Target, a DUF3658 domain-containing protein from Variovorax: MNDDIYDAELSPSEGARVAKLSQAELSLIDAALFSQVSDDWRKVARVVGMAMLSMPDRLSEVPDVFFAKRVGLLVELGRLESQGDLRRMRFSEVRRIPA

Starting minibinder: MEEEEEEIYEALLRKIDESRSEIPREDREEIEGFVDRVVGGLPPEAAERLIRLGFARLIRRSPERAERYRRILERVLRELRRAAREIEERRRRR

The predicted pose of the binder on its target:
């Protein structure tokens, strides 16, 4: 069942803010996420939280749920492996895909 | 350890709930959701920095409440530090 479960969606104002992010800013977010991933399973919430702490002040308002959406995209693109439900960042994990 | 993370998570949410008469419901639900989603799964040092980030966002949006939010933040951080010390002391006694 899903009604107590999923992380919040972006609000309309948050959506408008993230829609203005440049490709360079998206790359910075993705790089920060990758820097927190390892060969071992790691909670998505930890990856997201640590990536947020590494952001410059200009990106300090990017919401945690957007970072989690970027993690989901990286998994979809085959850049990360996942387990658990990615709609719940505290209860899902990711790791690096072996070269 | 999952039980220790749960203790920090519960302590933070309890302290925020104790301040509910001082925070509009929408802001309280926002900071509680942030704690539930990401802050509660982190080591105490990182959790402290993320909580400060969450309250900074609330203050930026509602500057007229800045002193109130700073007071609440300090209570929350004090509770986080207390919970973290208790966990660390239990680890040393083992």
């Amino acid at each position: 069942m899903n009604d107590d479960i999923y992380d919040a969606e972006l609000s309309p104002s948050e959506g408008a803010r993230v829609a203005k992010l440049s490709q360079a800013e998206l790359s910075l977010i993705d790089a920060a996420l990758f820097s927190q991933v390892s060969d071992d399973w790691r909670k998505v919430a930890r990856v997201v939280g640590m990536a947020m702490l590494s952001m410059p002040d200009r990106l300090s308002e990017v919401p945690d749920v957007f970072f989690a959406k970027r993690v989901g995209l990286l998994v979809e693109l085959g850049r990360l492996e996942s387990q658990g439900d990615l709609r719940r960042m505290r209860f899902s994990e990711v790791r690096r895909i072996p070269a | 350890m999952e039980e220790e993370e749960e203790e920090i998570y519960e302590a933070l949410l309890r302290k925020i709930d104790e301040s509910r008469s001082e925070i509009p419901r929408e802001d309280r639900e926002e900071i509680e959701g942030f704690v539930d989603r990401v802050v509660g799964g982190l080591p105490p040092e990182a959790a402290e920095r993320l909580i400060r980030l969450g309250f900074a966002r609330l203050i930026r949006r509602s500057p007229e409440r800045a002193e109130r939010y700073r007071r609440i933040l300090e209570r929350v951080l004090r509770e986080l530090r207390r919970a973290a010390r208790e966990i660390e002391e239990r680890r040393r006694r083992r």

All structures and binding outcomes described here were predicted by computation, and none was measured.

## Variant 1: positions 9 and 38

With leucine in place of Tyr9 and phenylalanine in place of Val38, the binder's predicted binding went down. Val38, in the second helix, had rested against the target's Ala45, Val48, Asp64 and Met89. Phenylalanine kept these neighbors and reached Gly49, but the binder's Arg37 lost touch with target Val65, suggesting that the ring disturbed a close fit. Position 9 only grazed target Arg90 before and after.

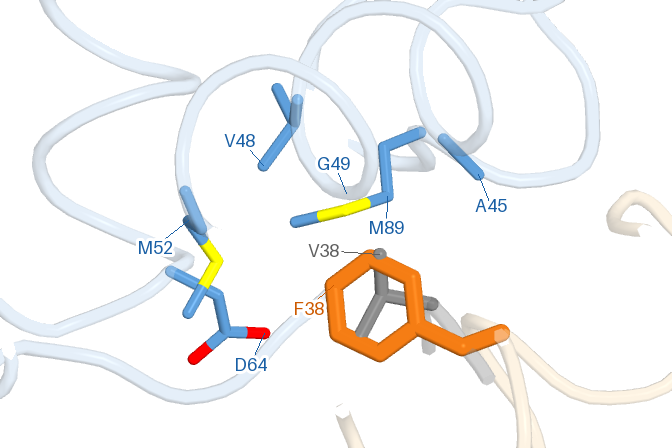
Phenylalanine in place of Val38 near target Ala45, Val48, Gly49, Asp64 and Met89, with the old side chain gray, the new one orange and target residues blue. Dashes in these pictures mark polar contacts in a single prediction; some don't hold up in repeat predictions, and the text doesn't count them.

## Variant 2: positions 9 and 37

Tryptophan in place of Tyr9 and valine in place of Arg37 were a severe setback for predicted binding. The variant could not be placed reliably on the target. Arg37 had lain along the target's Asp7, Val65 and Met89 and formed a salt bridge with Asp64. Valine has neither that reach nor that charge, a likely cause, although the bulky tryptophan may have contributed.

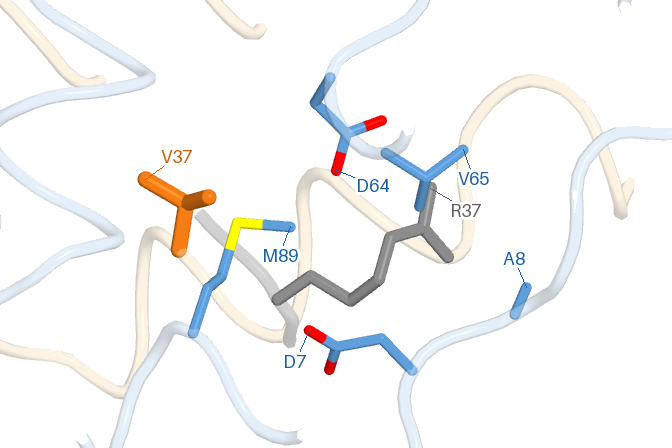
Valine in place of Arg37, laid onto the parent's pose, near target Asp7, Asp64, Val65 and Met89.

## Variant 3: positions 6 and 78

Carrying aspartate in place of Glu6 and alanine in place of Arg78, the binder was improved in predicted binding. The shorter acid, in the first helix, preserved the salt bridge to target Arg90, while position 78, in the fourth, had no lasting contact in either form. Elsewhere, the binder's Leu42 gained packing on target Gly49 and Met50, its Ala46 also met Met50, and its Val38 left target Asp64. The added nonpolar contact may have helped, but neither swap obviously accounted for it. This variant became the parent sequence.

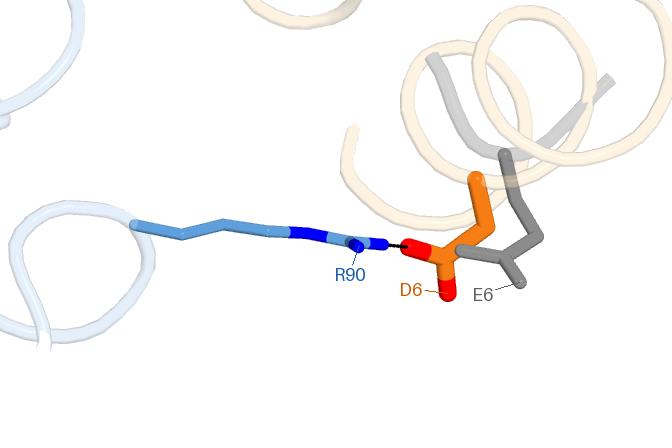
Aspartate in place of Glu6 beside target Arg90.

## Variant 4: positions 36 and 57

The binder was given glycine in place of Asp36 and valine in place of Arg57, and its predicted binding was impaired. Asp36 had held target Arg90 through a salt bridge and a backbone hydrogen bond, whereas glycine hardly met it. Arg57, in the third helix, had donated hydrogen bonds to the backbone of target Ser60 and Val62; valine only packed against Glu61. The binder's Val38 also slipped off target Ala45 and Val48. Glycine tends to loosen helices and may have done so here, but the swaps were not separated.

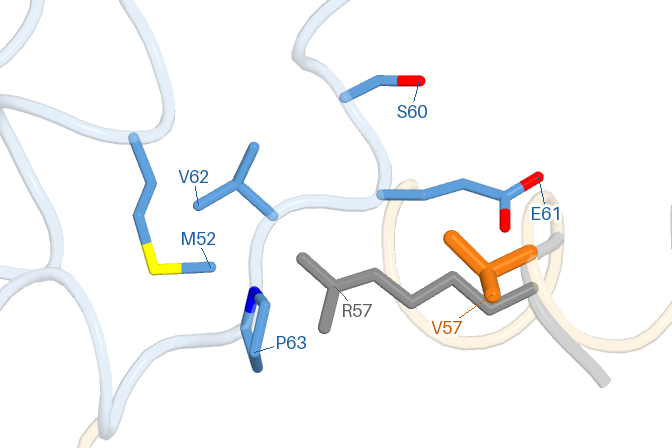
Valine in place of Arg57 near target Ser60, Glu61 and Val62.

## Variant 5: positions 49 and 57

Against the parent sequence, tyrosine in place of both Arg49 and Arg57 sharply lowered predicted affinity. No dependable bound arrangement emerged. The binder's Arg49 had packed on target Leu53 and hydrogen-bonded to its backbone, much as Arg57 had engaged the loop from Ser60 to Val62. Stiff aromatic rings were probably poor substitutes for flexible donors along this edge.

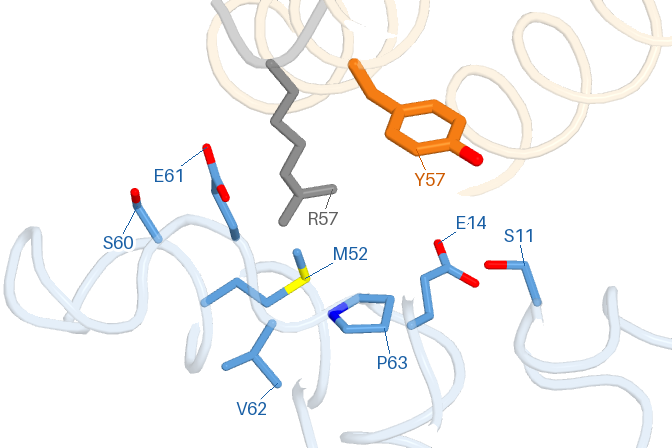
Tyrosine in place of Arg57 near target Met52, Ser60, Glu61 and Val62.

## Variant 6: positions 36 and 60

When glutamate was put in place of Asp36 and glutamine in place of Arg60, predicted binding fell. Despite keeping the charge, Glu36 only brushed target Arg90. Gln60 packed on target Glu61 and hydrogen-bonded to it, but a neutral amide could not reproduce arginine's salt bridge. That weaker pairing may have mattered, as may the loss of packing by the binder's Ala46 and Leu50 on target Met50 and Met52, respectively.

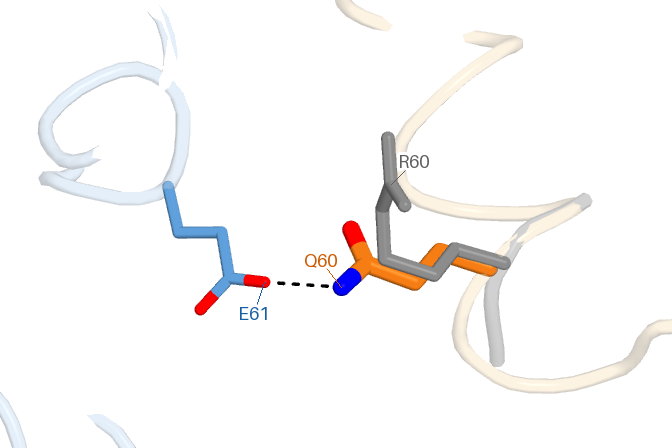
Glutamine in place of Arg60 beside target Glu61.

## Variant 7: positions 34 and 42

Introduced together, leucine in place of Phe34 and threonine in place of Leu42 were a major setback for predicted binding. The modelled complex was too uncertain to interpret. In the parent sequence, Phe34 had covered target Met52 and Asp64, and Leu42, in the loop after the second helix, had lain against Arg46, Gly49 and Met50. Both swaps reduced nonpolar bulk, presumably leaving too little to cover the target's helix.

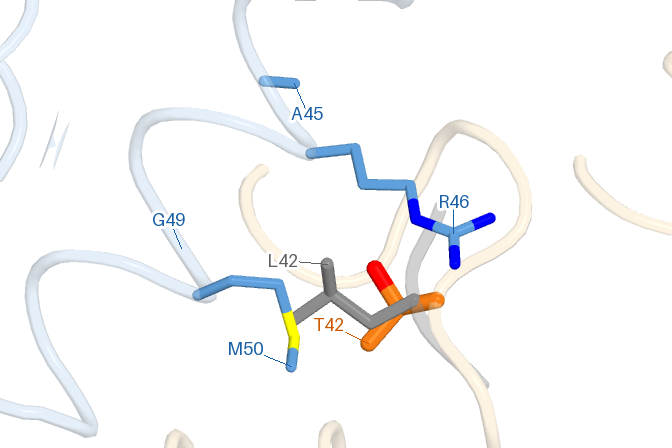
Threonine in place of Leu42, laid onto the parent's pose, near target Arg46, Gly49 and Met50.

## Variant 8: positions 5 and 57

Bearing glutamine in place of both Glu5 and Arg57, the binder was greatly impaired in predicted binding. Glu5 had formed a salt bridge with target Lys43, and its neutral counterpart found no stable partner. Gln57 still reached the backbone of target Ser60 but no longer that of Val62. New contacts nearby, including a hydrogen bond from the binder's Arg60 to target Ser60, apparently did not compensate for the lost ion pair and Val38's departure from target Ala45 and Val48.

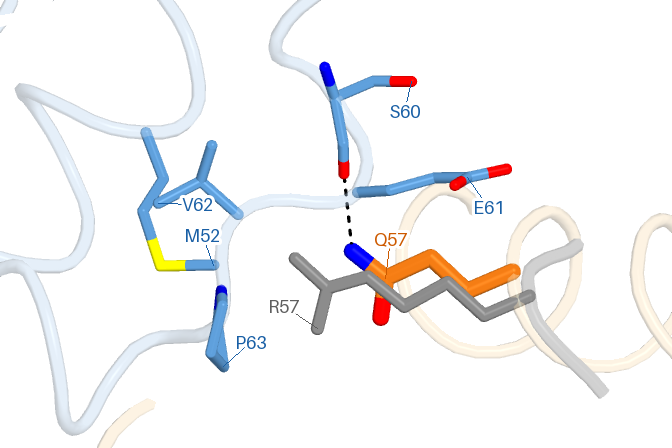
Glutamine in place of Arg57 near target Ser60, Glu61 and Val62.

## Variant 9: positions 37 and 42

The binder received leucine in place of Arg37 and tyrosine in place of Leu42, and a large loss of predicted binding followed. The pose shifted: Leu37 lay against target Ala45, Gly49, Met52 and Asp64, away from arginine's old site and without its salt bridge. Tyr42 merely skimmed target Arg46, and the binder's Asp36 lost its ion pair with target Arg90. Nonpolar packing at position 37 seemed unable to hold the original alignment, though the tyrosine could also have displaced it.

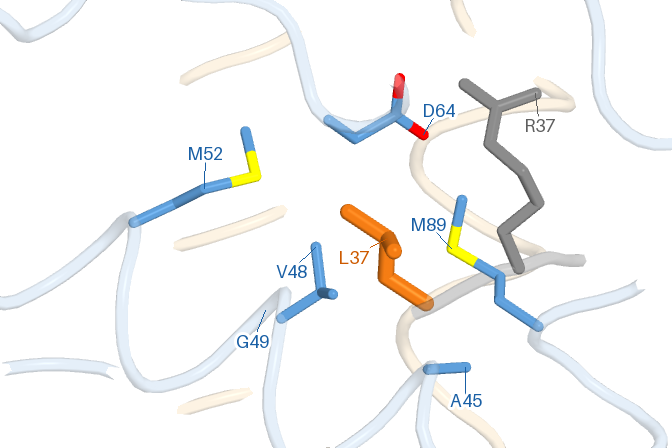
Leucine in place of Arg37, with the old binder laid onto the new pose, near target Ala45, Gly49, Met52 and Asp64.

## Variant 10: positions 9 and 53

Relative to the parent sequence, histidine in place of Tyr9 and arginine in place of Leu53 lowered predicted affinity. His9 kept tyrosine's packing on target Arg90 and added a hydrogen bond. The binder's Leu53 had scarcely reached target Ser60, whereas Arg53 bonded to the backbone of target Met52 and packed on the target's own Leu53. However, the binder's Asp36 and Arg57 lost their backbone hydrogen bonds. The new polar contacts appeared to compete with the old ones for the same stretches of target.

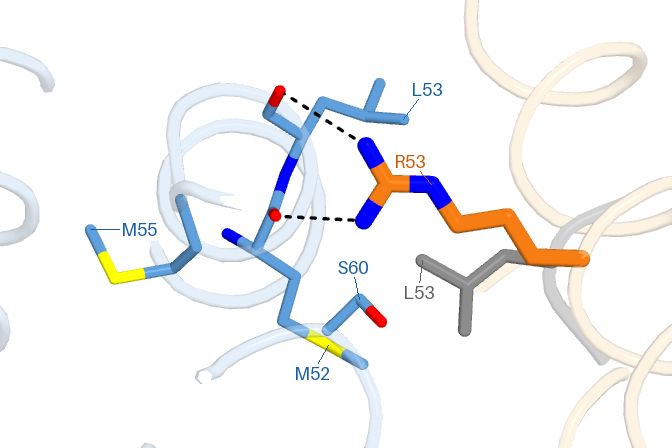
Arginine in place of the binder's Leu53 near target Met52, Leu53 and Ser60.

## Variant 11: positions 36 and 38

With glycine in place of Asp36 and threonine in place of Val38, predicted binding dropped steeply. Glycine again all but let go of target Arg90. Threonine resembles valine in shape, but it hydrogen-bonded to target Asp64 and gave up the packing on Ala45, Val48 and Met89. This nonpolar patch probably had little to offer a hydroxyl group, although the glycine's share of the loss remained unknown.

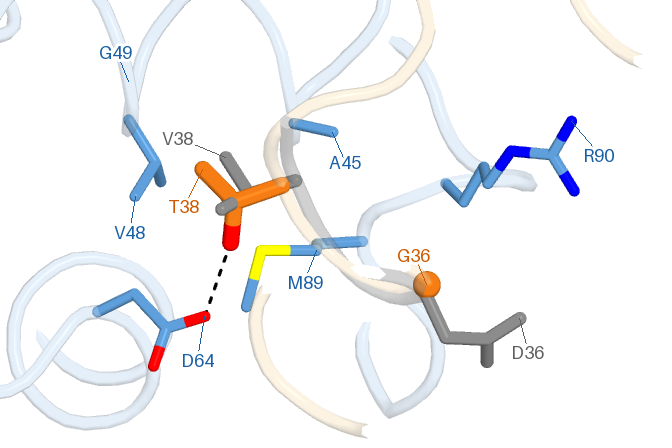
Threonine in place of Val38 and glycine in place of Asp36 near target Ala45, Val48, Asp64, Met89 and Arg90.

## Variant 12: positions 49 and 57

Lysine in place of Arg49 and isoleucine in place of Arg57 were a setback for predicted binding. Packing on target Leu53 and Glu61, respectively, survived, but the hydrogen bonds to the target's backbone vanished at both sites. Positive charge alone thus did not reproduce Arg49's contact. The binder's Ala46 and Leu50 also left target Met50 and Met52, suggesting that the third helix sat less snugly.

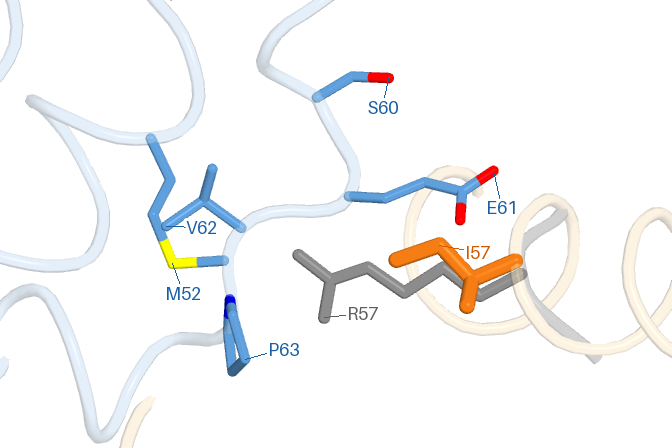
Isoleucine in place of Arg57 near target Ser60, Glu61 and Val62.

## Variant 13: positions 46 and 49

Carrying tyrosine in place of Ala46 and methionine in place of Arg49, the binder was weaker than the parent sequence in predicted binding. Tyrosine extended alanine's contact with target Met50 to Leu53. Methionine also lay on Leu53 but had no donor for its backbone, and the binder's Leu50 lost target Met52. Extra surface at this edge seemingly did not repay those losses.

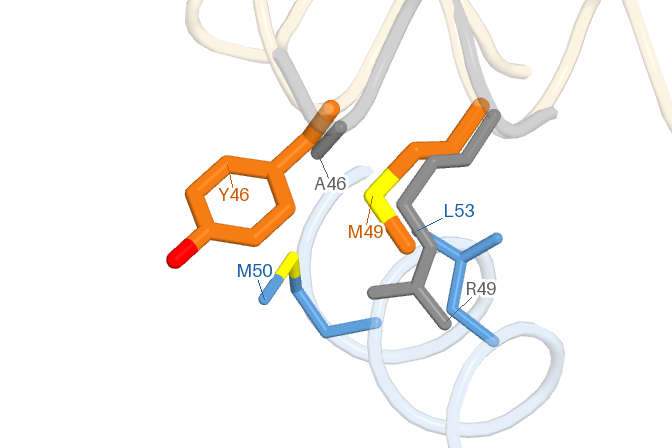
Tyrosine in place of Ala46 and methionine in place of Arg49 beside target Met50 and Leu53.

## Variant 14: positions 5 and 50

The binder was changed by tryptophan in place of Glu5 and asparagine in place of Leu50, and predicted binding was severely impaired. Tryptophan forfeited the salt bridge to target Lys43 and settled on nothing else. Leu50 had nestled among target Gly49, Met52 and Leu53; asparagine bonded to the Gly49 backbone but lost Met52. The binder's Val38 again left target Ala45 and Val48. Either the missing charge or an amide on this hydrophobic surface could have been responsible.

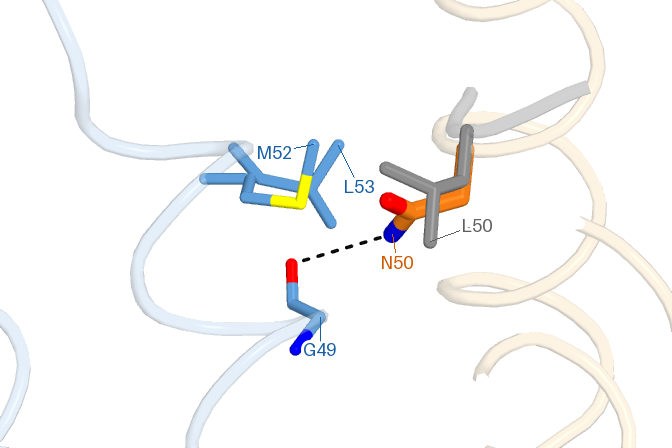
Asparagine in place of Leu50 near target Gly49, Met52 and Leu53.

## Variant 15: positions 9 and 36

With the parent sequence as the baseline, isoleucine in place of Tyr9 and alanine in place of Asp36 raised predicted affinity. Ile9 maintained the packing on target Arg90, while Ala36 gave up aspartate's salt bridge and hydrogen bond. The binder's Glu5 now packed and paired with Arg90 in addition to target Lys43, which may have made Asp36 dispensable. Alanine also favors a helix, unlike the glycine tried earlier. The gain came even though the binder's Glu30 approached the like-charged target Glu14 and its Leu42 left target Gly49. This variant became the parent sequence.

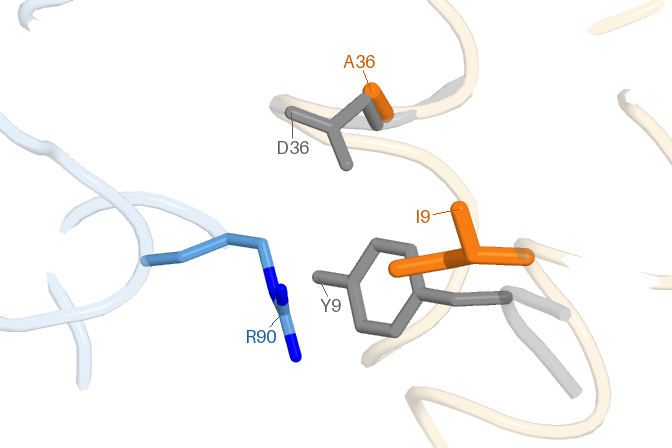
Isoleucine in place of Tyr9 and alanine in place of Asp36 beside target Arg90.

## Variant 16: positions 41 and 57

When serine was put in place of Gly41 and valine in place of Arg57, predicted binding stayed about flat. Ser41 gave an idle loop position a contact with target Ala45, although the binder's Val38 lost Ala45 and Val48. Val57 again retained only the packing on target Glu61. Arg57's hydrogen bonds therefore seemed expendable in this setting, or else the serine offset their loss. The parent sequence was kept.

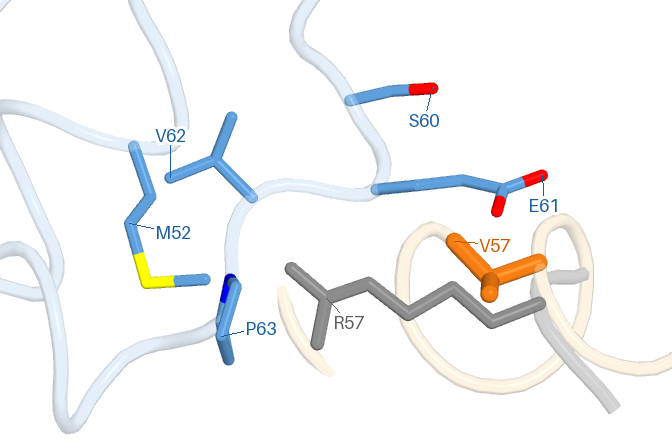
Valine in place of Arg57 beside target Ser60, Glu61 and Val62.

## Variant 17: positions 6 and 37

Glutamine in place of Asp6 and glutamate in place of Arg37 dealt predicted binding a heavy setback. Gln6 reduced the salt bridge with target Arg90 to a hydrogen bond. Glu37 bonded to the backbone of target Ala8, but lost Val65 and Met89 and put negative charge near Asp7 and Asp64. Repulsion where arginine had supplied attraction was the likeliest explanation, in keeping with the other losses at position 37.

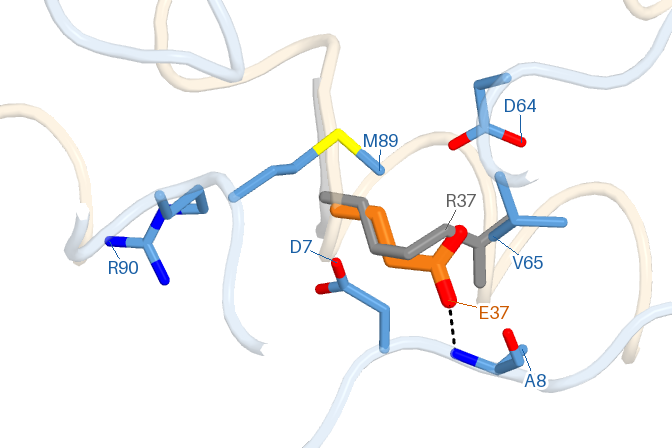
Glutamate in place of Arg37 near target Asp7, Ala8, Asp64, Val65 and Met89.

## The resulting binder

Variant 15 was the best overall, with a confidently modelled interface and far better predicted binding than the start. It carried aspartate in place of Glu6, isoleucine in place of Tyr9, and alanine in place of both Asp36 and Arg78.

Final sequence: MEEEEDEIIEALLRKIDESRSEIPREDREEIEGFVARVVGGLPPEAAERLIRLGFARLIRRSPERAERYRRILERVLAELRRAAREIEERRRRR

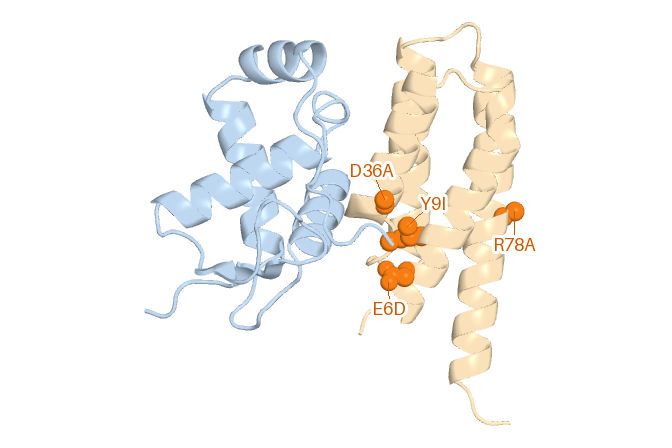
The final complex, with the target pale blue, the binder pale orange and the side chains that differ from the start as orange spheres.

Because the swaps came in pairs, preferences at single positions remained inferences. The predictions favored a nonpolar center on the binder, with Phe34, a compact Val38, Leu42 and Leu50 covering the target's helix from Ala45 to Leu53 and nearby Met89. Beside it they favored arginine at 37, long enough to pack on the target and pair with Asp64; every variant that replaced it was predicted to bind far worse.

Around that center, the predictions favored acids at binder positions 5 and 6 for target Lys43 and Arg90, with isoleucine at 9 accompanied by alanine at 36. On the third helix, arginine suited position 49 for the backbone of target Leu53, position 60 for Glu61 and, less strictly, position 57 for the backbone of Ser60 and Val62. They argued against polar residues in the center, aromatic rings at 38 or 42, glycine at 36, negative charge at 37, and new hydrogen bonds gained at the expense of nonpolar packing.